# Designing a minibinder against ribosomal silencing factor RsfS

The target is ribosomal silencing factor RsfS from Verrucomicrobiota.

Target sequence: MKKPSGLALAKLCREISLDKKALNPVIIDLRNIASMTDYFVIVSAQSEPQLKAIANALEKTLKDDHGVRPIATDGFPASQWIVVDYGDVLVHIFHETKRKMYALEELWGDAPVIA

Starting binder sequence: EEEFLRELGKKLEKEEKKVEKEVPKEGMKNAAKEILKVAEKFAKRMEEEGEDDPEELDEARNFFVPLHKAALRRVKREKEAAEAQ

Folding the sequences together gives this model.
Amino acid sequence: MKKPSGLALAKLCREISLDKKALNPVIIDLRNIASMTDYFVIVSAQSEPQLKAIANALEKTLKDDHGVRPIATDGFPASQWIVVDYGDVLVHIFHETKRKMYALEELWGDAPVIA
Amino acid sequence: EEEFLRELGKKLEKEEKKVEKEVPKEGMKNAAKEILKVAEKFAKRMEEEGEDDPEELDEARNFFVPLHKAALRRVKREKEAAEAQ
């Protein structure tokens, strides 16, 4: 069975996050713009427990249902952001205030946004 | 802005030294350049909005380090894929 990668993986991460009530999800296409990954998935959470729940749901669902594990996870709920590196996709889970402060959509504003 | 970028650069160099034997030097240089460019945009925006509180800037340096590490991991994976061909 083929493991999801690239845009398909990005969309799956968005869906899992939405199941945990993540807000304002976006996918940013970084191919030919940045070297660190192909896609950002950026979602917002309203609390530190929700940040942790989203990250845990991503790891558990992708592992159990798709055989996909993260290469690395960084950040902490106490810092109000978590980043999960899946290679082709970096998933950013921000508390709402940190989402607004960093505004990654603006920092990579030349990148296409995928709905 | 200059202090933020200088201190971030030191953190990036520290991460680079951990993997310098495994990651191509040109790829490491490019990865650092990309991170510092985005961090400069961030710092300029924070200064323009009057939100350059030292504690928040210190936290922001810790935010950009994981992105740099992801870039280094990708450079390594691409080198390994090329060598396997």
């Amino acid at each position: 069975m083929k493991k999801p990668s690239g845009l398909a993986l990005a969309k799956l991460c968005r869906e899992i996050s939405l199941d945990k009530k993540a807000l304002n999800p976006v996918i940013i296409d970084l191919r030919n713009i940045a070297s660190m990954t192909d896609y950002f998935v950026i979602v917002s959470a309203q609390s530190e427990p929700q940040l942790k729940a989203i990250a845990n749901a991503l790891e558990k669902t992708l592992k159990d249902d798709h055989g996909v594990r993260p290469i690395a996870t960084d950040g902490f709920p106490a810092s109000q952001w978590i980043v999960v590196d899946y290679g082709d996709v970096l998933v950013h889970i921000f508390h709402e205030t940190k989402r607004k402060m960093y505004a990654l959509e603006e920092l990579w504003g030349d990148a296409p946004v995928i709905a | 802005e200059e202090e933020f970028l200088r201190e971030l650069g030191k953190k990036l160099e520290k991460e680079e030294k951990k993997v310098e034997k495994e990651v191509p030097k040109e790829g490491m240089k490019n990865a650092a350049k990309e991170i510092l460019k985005v961090a400069e945009k961030f710092a300029k925006r924070m200064e323009e909005e009057g939100e350059d509180d030292p504690e928040e800037l210190d936290e922001a340096r810790n935010f950009f380090v994981p992105l740099h590490k992801a870039a280094l991991r990708r450079v390594k994976r691409e080198k390994e894929a090329a060598e396997a061909q």

All structures and effects described here are unverified computed predictions, not measurements.

## Helix 2 and the target's Met101 to Leu107 stretch

The first mutant puts Arg45Gln and Glu51Tyr on the binder, and predicted binding goes up against the starting design. Arg45, in helix 2, forms a salt bridge with the target's Glu106 and hydrogen bonds to the backbone of Met101 and Tyr102. The shorter, neutral Gln only grazes Glu106 and Leu107, while the binder's Lys41 gains a hydrogen bond to the Glu106 backbone. Position 51, in a loop, has no lasting hold on the target as either Glu or Tyr here. These contacts don't explain the gain, but both changes carry forward as the running best.

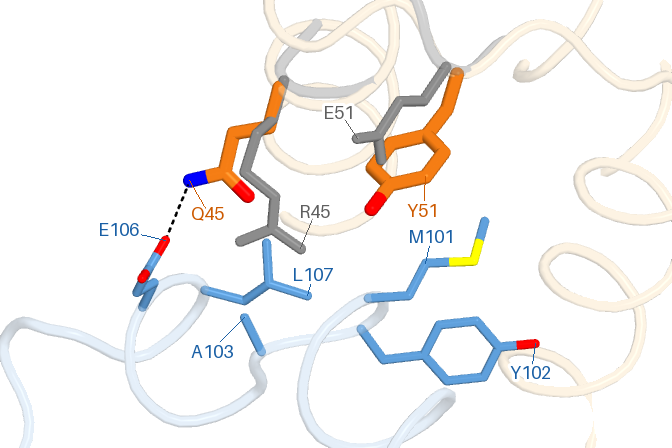
Arg45Gln and Glu51Tyr near the target's Met101, Tyr102, Glu106 and Leu107, with old side chains in gray, new ones in orange and target residues in blue. Throughout, dashed lines are the polar contacts of just the one model drawn; the text follows the consensus of the predictions, so the two can differ.

Introduced into the binder, Phe42Leu and Pro66Val improve the predicted affinity. In helix 2, Leu42 keeps Phe's contacts with the target's Tyr102 and Leu107 but lets go of Met101. In helix 3, Val66 lies against the target's Asp74 and Trp81, as Pro did, and also reaches Val83. The binder's Glu59 trades a salt bridge to Lys98 for a hydrogen bond to Trp81. Valine plausibly covers this nonpolar patch better and restores a backbone NH to the helix, though either change could be responsible. Both are kept.

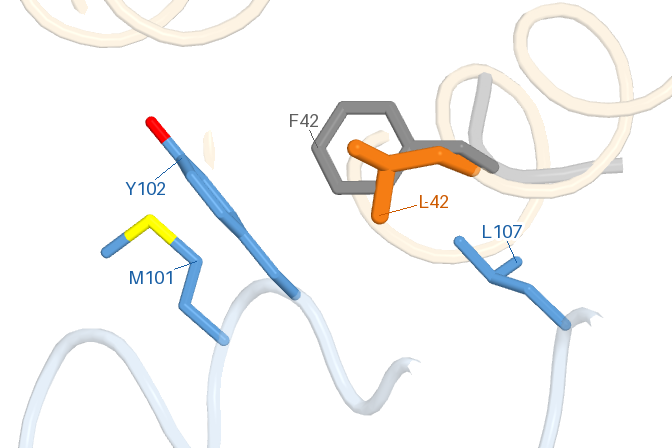
Phe42Leu beside the target's Met101, Tyr102 and Leu107.

## Helix 3 and the patch around the target's Trp81

Here Leu42Glu and Phe63Tyr are examined, and modelled binding is diminished. The binder's Phe63, in helix 3, nestles among the target's Trp81, Val83, His92, Phe94, Tyr102 and Leu104. Tyr keeps those neighbors and adds a hydrogen bond to His92, while Glu42 still meets Tyr102 and Leu107. Both changes put polar groups in largely nonpolar surroundings, so the cost of shedding water may outweigh the new bond. The running best stays.

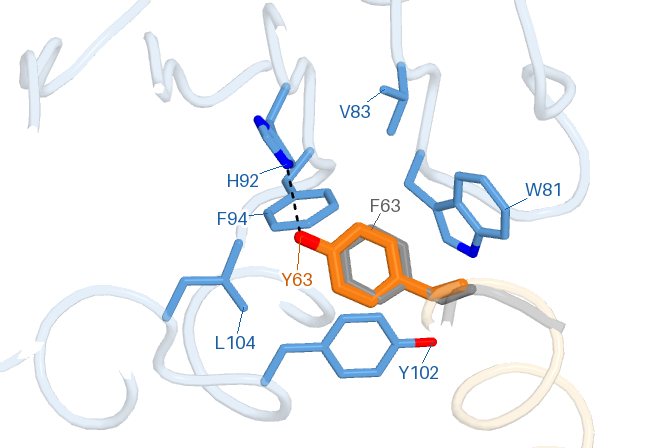
Phe63Tyr among the target's Trp81, Val83, His92, Phe94, Tyr102 and Leu104.

Val66Asn and Leu67Val leave the design a much weaker predicted binder, and are dropped. Asn66 retains only the target's Asp74, giving up Trp81 and Val83, and the binder's Phe63 also slips off Val83. Val67 touches the target's Met36 just as Leu did. Lost nonpolar packing is a likely cause, and both new residues are also poorer helix formers than leucine.

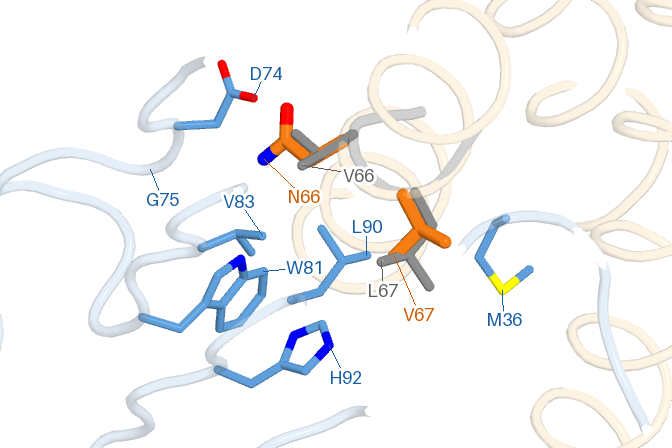
Val66Asn and Leu67Val near the target's Met36, Asp74, Trp81 and Val83.

With Glu59Tyr and Phe63Ser on the binder, predicted binding is far down against the running best. Tyr59 gives up Glu's hydrogen bond to the target's Trp81, lying instead against Lys98 and Tyr102 and making a backbone hydrogen bond to the latter. Ser63 reaches only Trp81 and Tyr102, abandoning Val83, His92, Phe94 and Leu104. It seems that new contacts at the rim cannot make up for an emptied pocket. Neither change is kept.

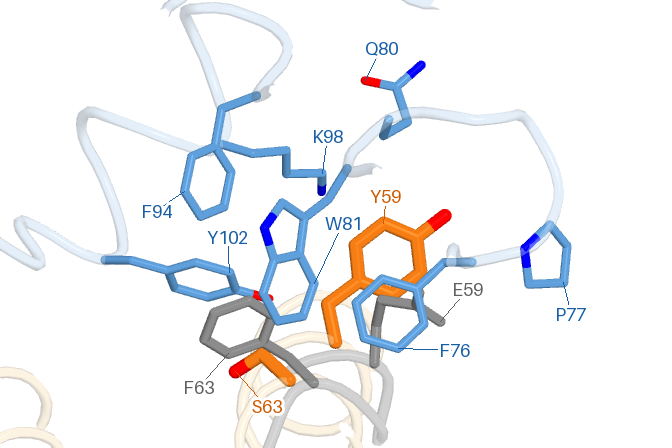
Phe63Ser and Glu59Tyr near the target's Trp81, Phe94, Lys98 and Tyr102.

Introducing Phe64Leu and Leu67Pro compromises the computed affinity. The binder's Phe64 only brushes the target's Leu107, and Leu64 loses even that. Pro67 still touches the target's Met36, but the binder's Phe63 loses Val83. Proline lacks the backbone NH that a helix relies on, so it may distort helix 3 and unsettle its neighbors. The running best is unchanged.

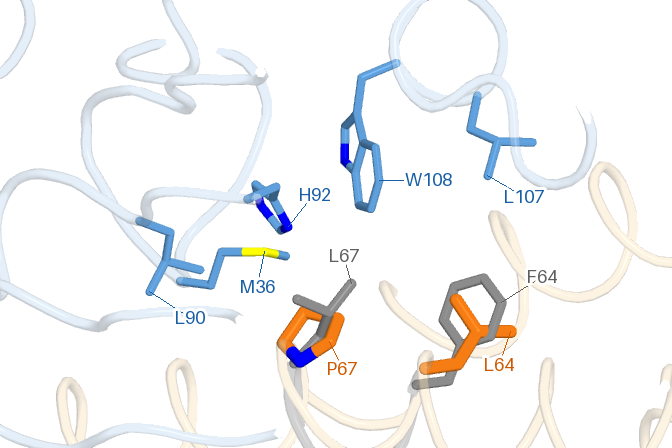
Leu67Pro and Phe64Leu near the target's Met36, Leu107 and Trp108.

The next mutant carries Phe63Trp and Arg77Phe, and predicted binding is greatly diminished. In the running best, Phe63 fills its pocket and Arg77, farther along helix 3, rests against the target's Ile71. The mutant cannot be placed reliably on the target, so there are no new contacts to interpret. Trp may be too bulky for the pocket, but Phe77 could also be at fault. Both are discarded.

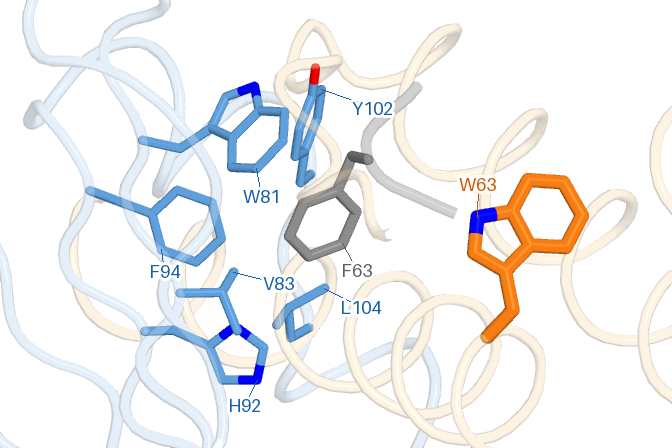
Phe63Trp, with the mutant laid onto the earlier design's pose, among the target's Trp81, Val83, His92, Phe94, Tyr102 and Leu104.

## Around the target's Tyr102 and along helix 3

Leu42Phe and Ala60Trp make for a far weaker binder in the prediction. The binder's Ala60 sits against the target's Tyr102 and makes a backbone hydrogen bond with it, whereas Trp60 loses both and meets Leu104. The binder's residues 42 and 63 lose Tyr102 too, leaving Phe42 with only Leu107. Since Phe42 did reach Tyr102 in the starting design, I suspect that the large Trp crowds this spot, though it is not tested alone. The pair is set aside.

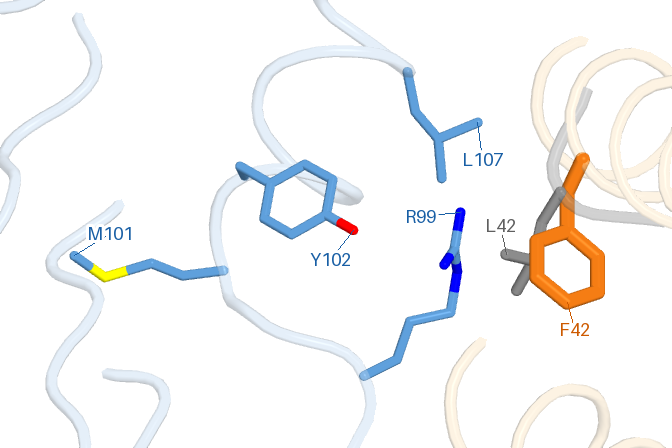
Leu42Phe near the target's Met101, Tyr102 and Leu107.

Phe63Tyr and Arg74Asn on the binder take predicted binding down relative to the running best. Tyr63 again keeps the pocket contacts and hydrogen bonds to the target's His92. Arg74, in helix 3, lies along the target's Met36 and Thr37, bonds to the Thr37 backbone and forms a salt bridge with Asp38. Asn keeps Met36 and finds the Ser35 backbone, but it is too short for Asp38 and has no charge to offer. That loss, the buried hydroxyl or both could explain the drop. Neither change carries forward.

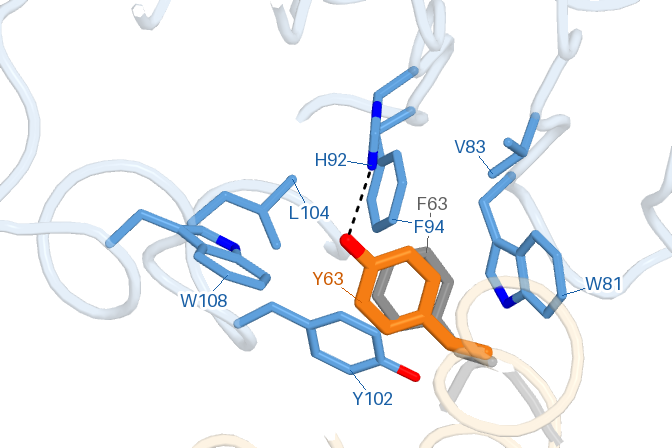
Phe63Tyr among the target's Trp81, Val83, His92, Phe94, Tyr102, Leu104 and Trp108.

Introduced together, Phe63Val and Ala70Met badly compromise the predicted affinity. Val63, like Ser before it, reaches only the target's Trp81 and Tyr102. Met70 extends Ala's contact with the target's Leu90 to Val83 and Asp85, without rescuing the mutant. This suggests that being nonpolar is not enough at 63, and that the side chain must also fill the space. The running best stands.

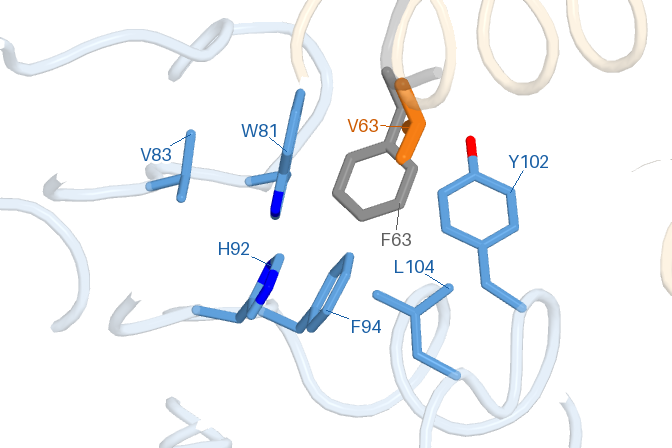
Phe63Val among the target's Trp81, Val83, His92, Phe94, Tyr102 and Leu104.

## The target's Ser35 loop and the edges of the interface

Here the changes are Met46Leu and Ala71Gln, and modelled binding is enhanced. Leu46, in helix 2, sits against the target's Met101 as Met did. Gln71, in helix 3, keeps Ala's contact with the target's Met36 and adds a hydrogen bond to Ser35, although the binder's Leu67 loses Met36. A longer, neutral polar side chain seems well suited to a loop that offers a hydroxyl beside a methionine, but Leu46 may contribute too. This becomes the running best.

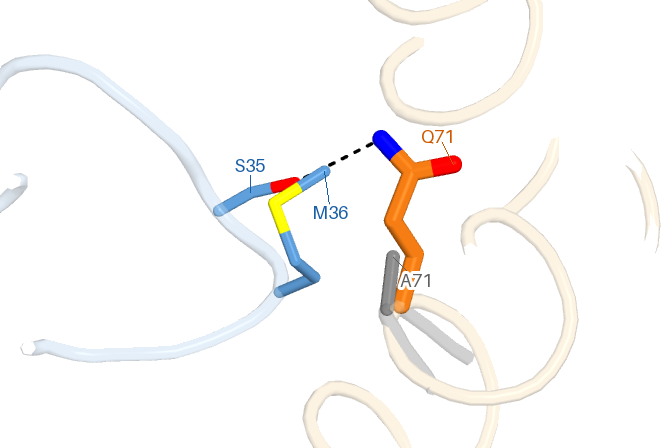
Ala71Gln beside the target's Ser35 and Met36.

Asn62Asp leaves the design about as good a predicted binder as before. This helix 3 position only skims the target's Trp81 with either side chain, so it is probably exposed enough to tolerate a charge. The binder's Glu59 regains its salt bridge to the target's Lys98 with no evident benefit, and the change is not kept.

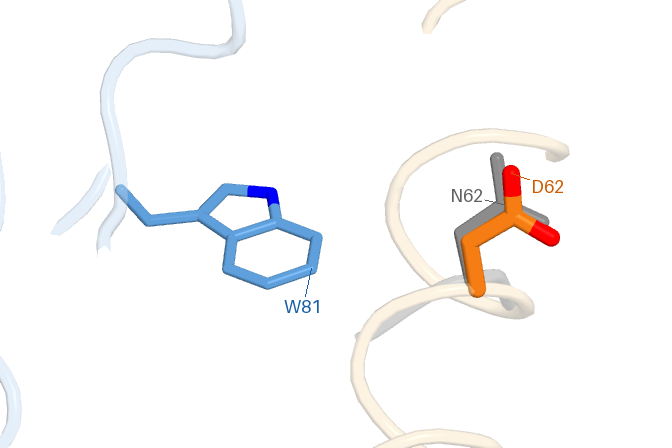
Asn62Asp near the target's Trp81.

With Glu56Thr on the binder, predicted binding is essentially flat against the running best. Glu56, in helix 3, makes only glancing contact with the target's Lys98 and Met101, while Thr settles against Met101. The binder's Glu59 again pairs with Lys98, and its Leu67 touches Trp108. These peripheral gains apparently count for little, and Glu56 stays.

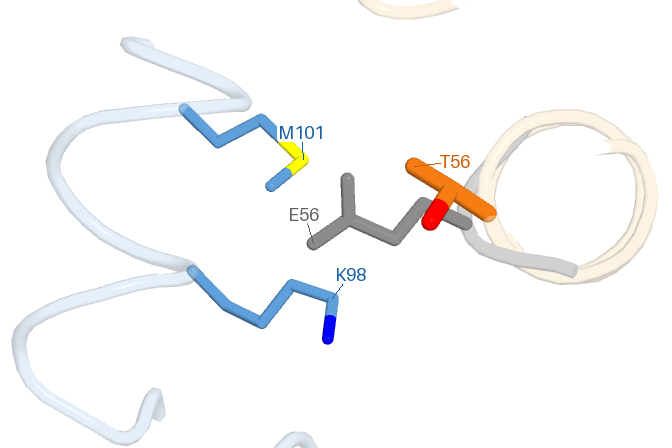
Glu56Thr near the target's Lys98 and Met101.

Introduced into the binder, Asp53Glu and Ala81Glu roughly conserve the computed affinity. Position 53 is in a loop and position 81 is near the end of helix 3. Neither engages the target consistently before or after, which fits the neutral result. They are not carried forward.

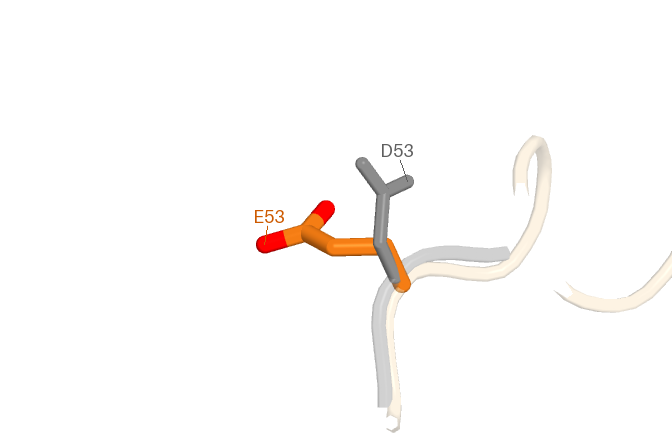
Asp53Glu, with no target residue close enough to be drawn.

Next come Lys41Tyr and Gln71Arg, and predicted binding is sharply diminished. Tyr41, in helix 2, still lies against the target's Leu107 but loses Lys's hydrogen bond to that residue's backbone. Arg71 keeps the hydrogen bond to the target's Ser35 and the contact with Met36, and presses closer to Ser35. The binder's Glu34 meanwhile loses its packing against Ser35, and its Gln45 loses a hydrogen bond to Glu106. Helix 2 may be losing its anchors, with Arg possibly crowding the loop, but the two effects cannot be separated. Lys41 and Gln71 remain.

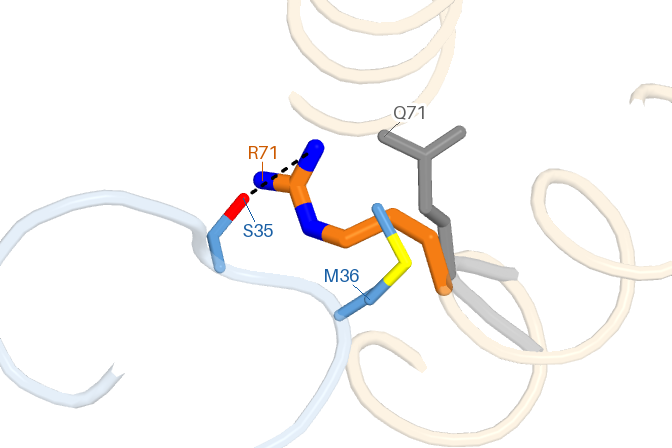
Gln71Arg beside the target's Ser35 and Met36.

## The binder's surface and helix 1

Glu20Ser and Asn62Asp yield a binder predicted to be about equally good. Position 20, in helix 1, stays clear of the target, and Asp62 again only skims the target's Trp81. The result matches Asn62Asp alone, down to the binder's Glu59 pairing with Lys98, so Ser20 appears neutral. Neither is adopted.

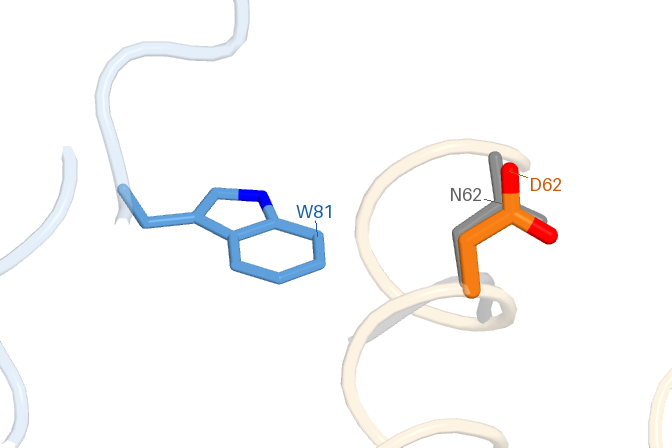
Asn62Asp near the target's Trp81.

Glu1Ser on the binder brings predicted binding up against the running best. Neither Glu nor Ser at the N-terminus makes a persistent contact with the target, so the interface offers no explanation. The change is kept.

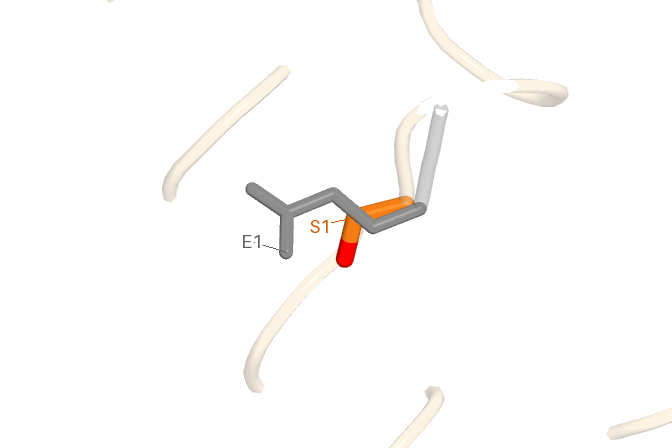
Glu1Ser, with no target residue close enough to be drawn.

## What this target wants from a binder

The best design overall combines Glu1Ser, Phe42Leu, Arg45Gln, Met46Leu, Glu51Tyr, Pro66Val and Ala71Gln. It is predicted to bind far better than the starting design, and its interface is modelled with confidence.

Final binder sequence: SEEFLRELGKKLEKEEKKVEKEVPKEGMKNAAKEILKVAEKLAKQLEEEGYDDPEELDEARNFFVVLHKAQLRRVKREKEAAEAQ

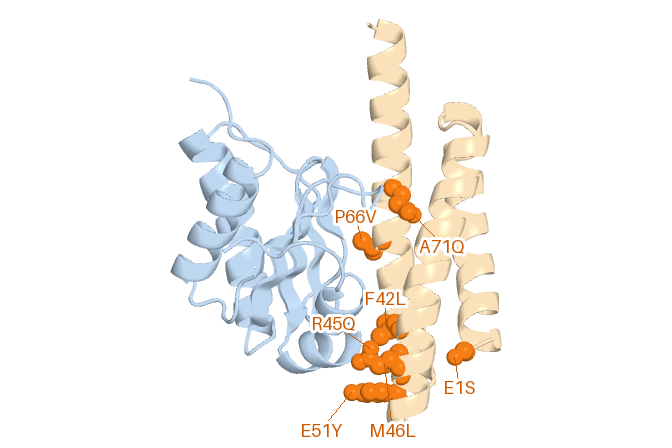
The whole final complex, with the target in pale blue, the binder in pale orange and the side chains that differ from the start as orange spheres.

The predictions favor a nonpolar center built around the binder's Phe63, in the pocket lined by the target's Trp81, Val83, His92, Phe94, Tyr102 and Leu104. Mutants with smaller, larger or more polar side chains there all fare worse, although each also carries a second change. Around it, they favor Val66 over the target's Trp81 and Val83, and a small Ala60 against Tyr102. Helix 2 extends this surface with Val38 on the target's Leu107 and Trp108, Leu42 on Tyr102 and Leu107, and Leu46 on Met101, which the loop residue Tyr51 also reaches in the final model.

At the edges, the predictions favor polar side chains with enough reach. The binder's Gln71 and Glu34 hydrogen bond to the target's Ser35, Lys41 to the Leu107 backbone, and Gln45 to Glu106. Its Arg74, Lys69 and Arg73 pair with the target's Asp38, Asp74 and Asp85 respectively, though of these only Arg74 is varied. Binder positions 20, 53, 56, 62 and 81 tolerate the changes tried.

With the caveat that they all come from paired changes, the predictions argue against polar or charged groups at binder positions 42 and 66, bulk at 60, proline within helix 3, shortening Arg74, and replacing Lys41 and Gln71 with larger residues. Extra contacts at the rim are not expected to compensate for a poorly filled central pocket.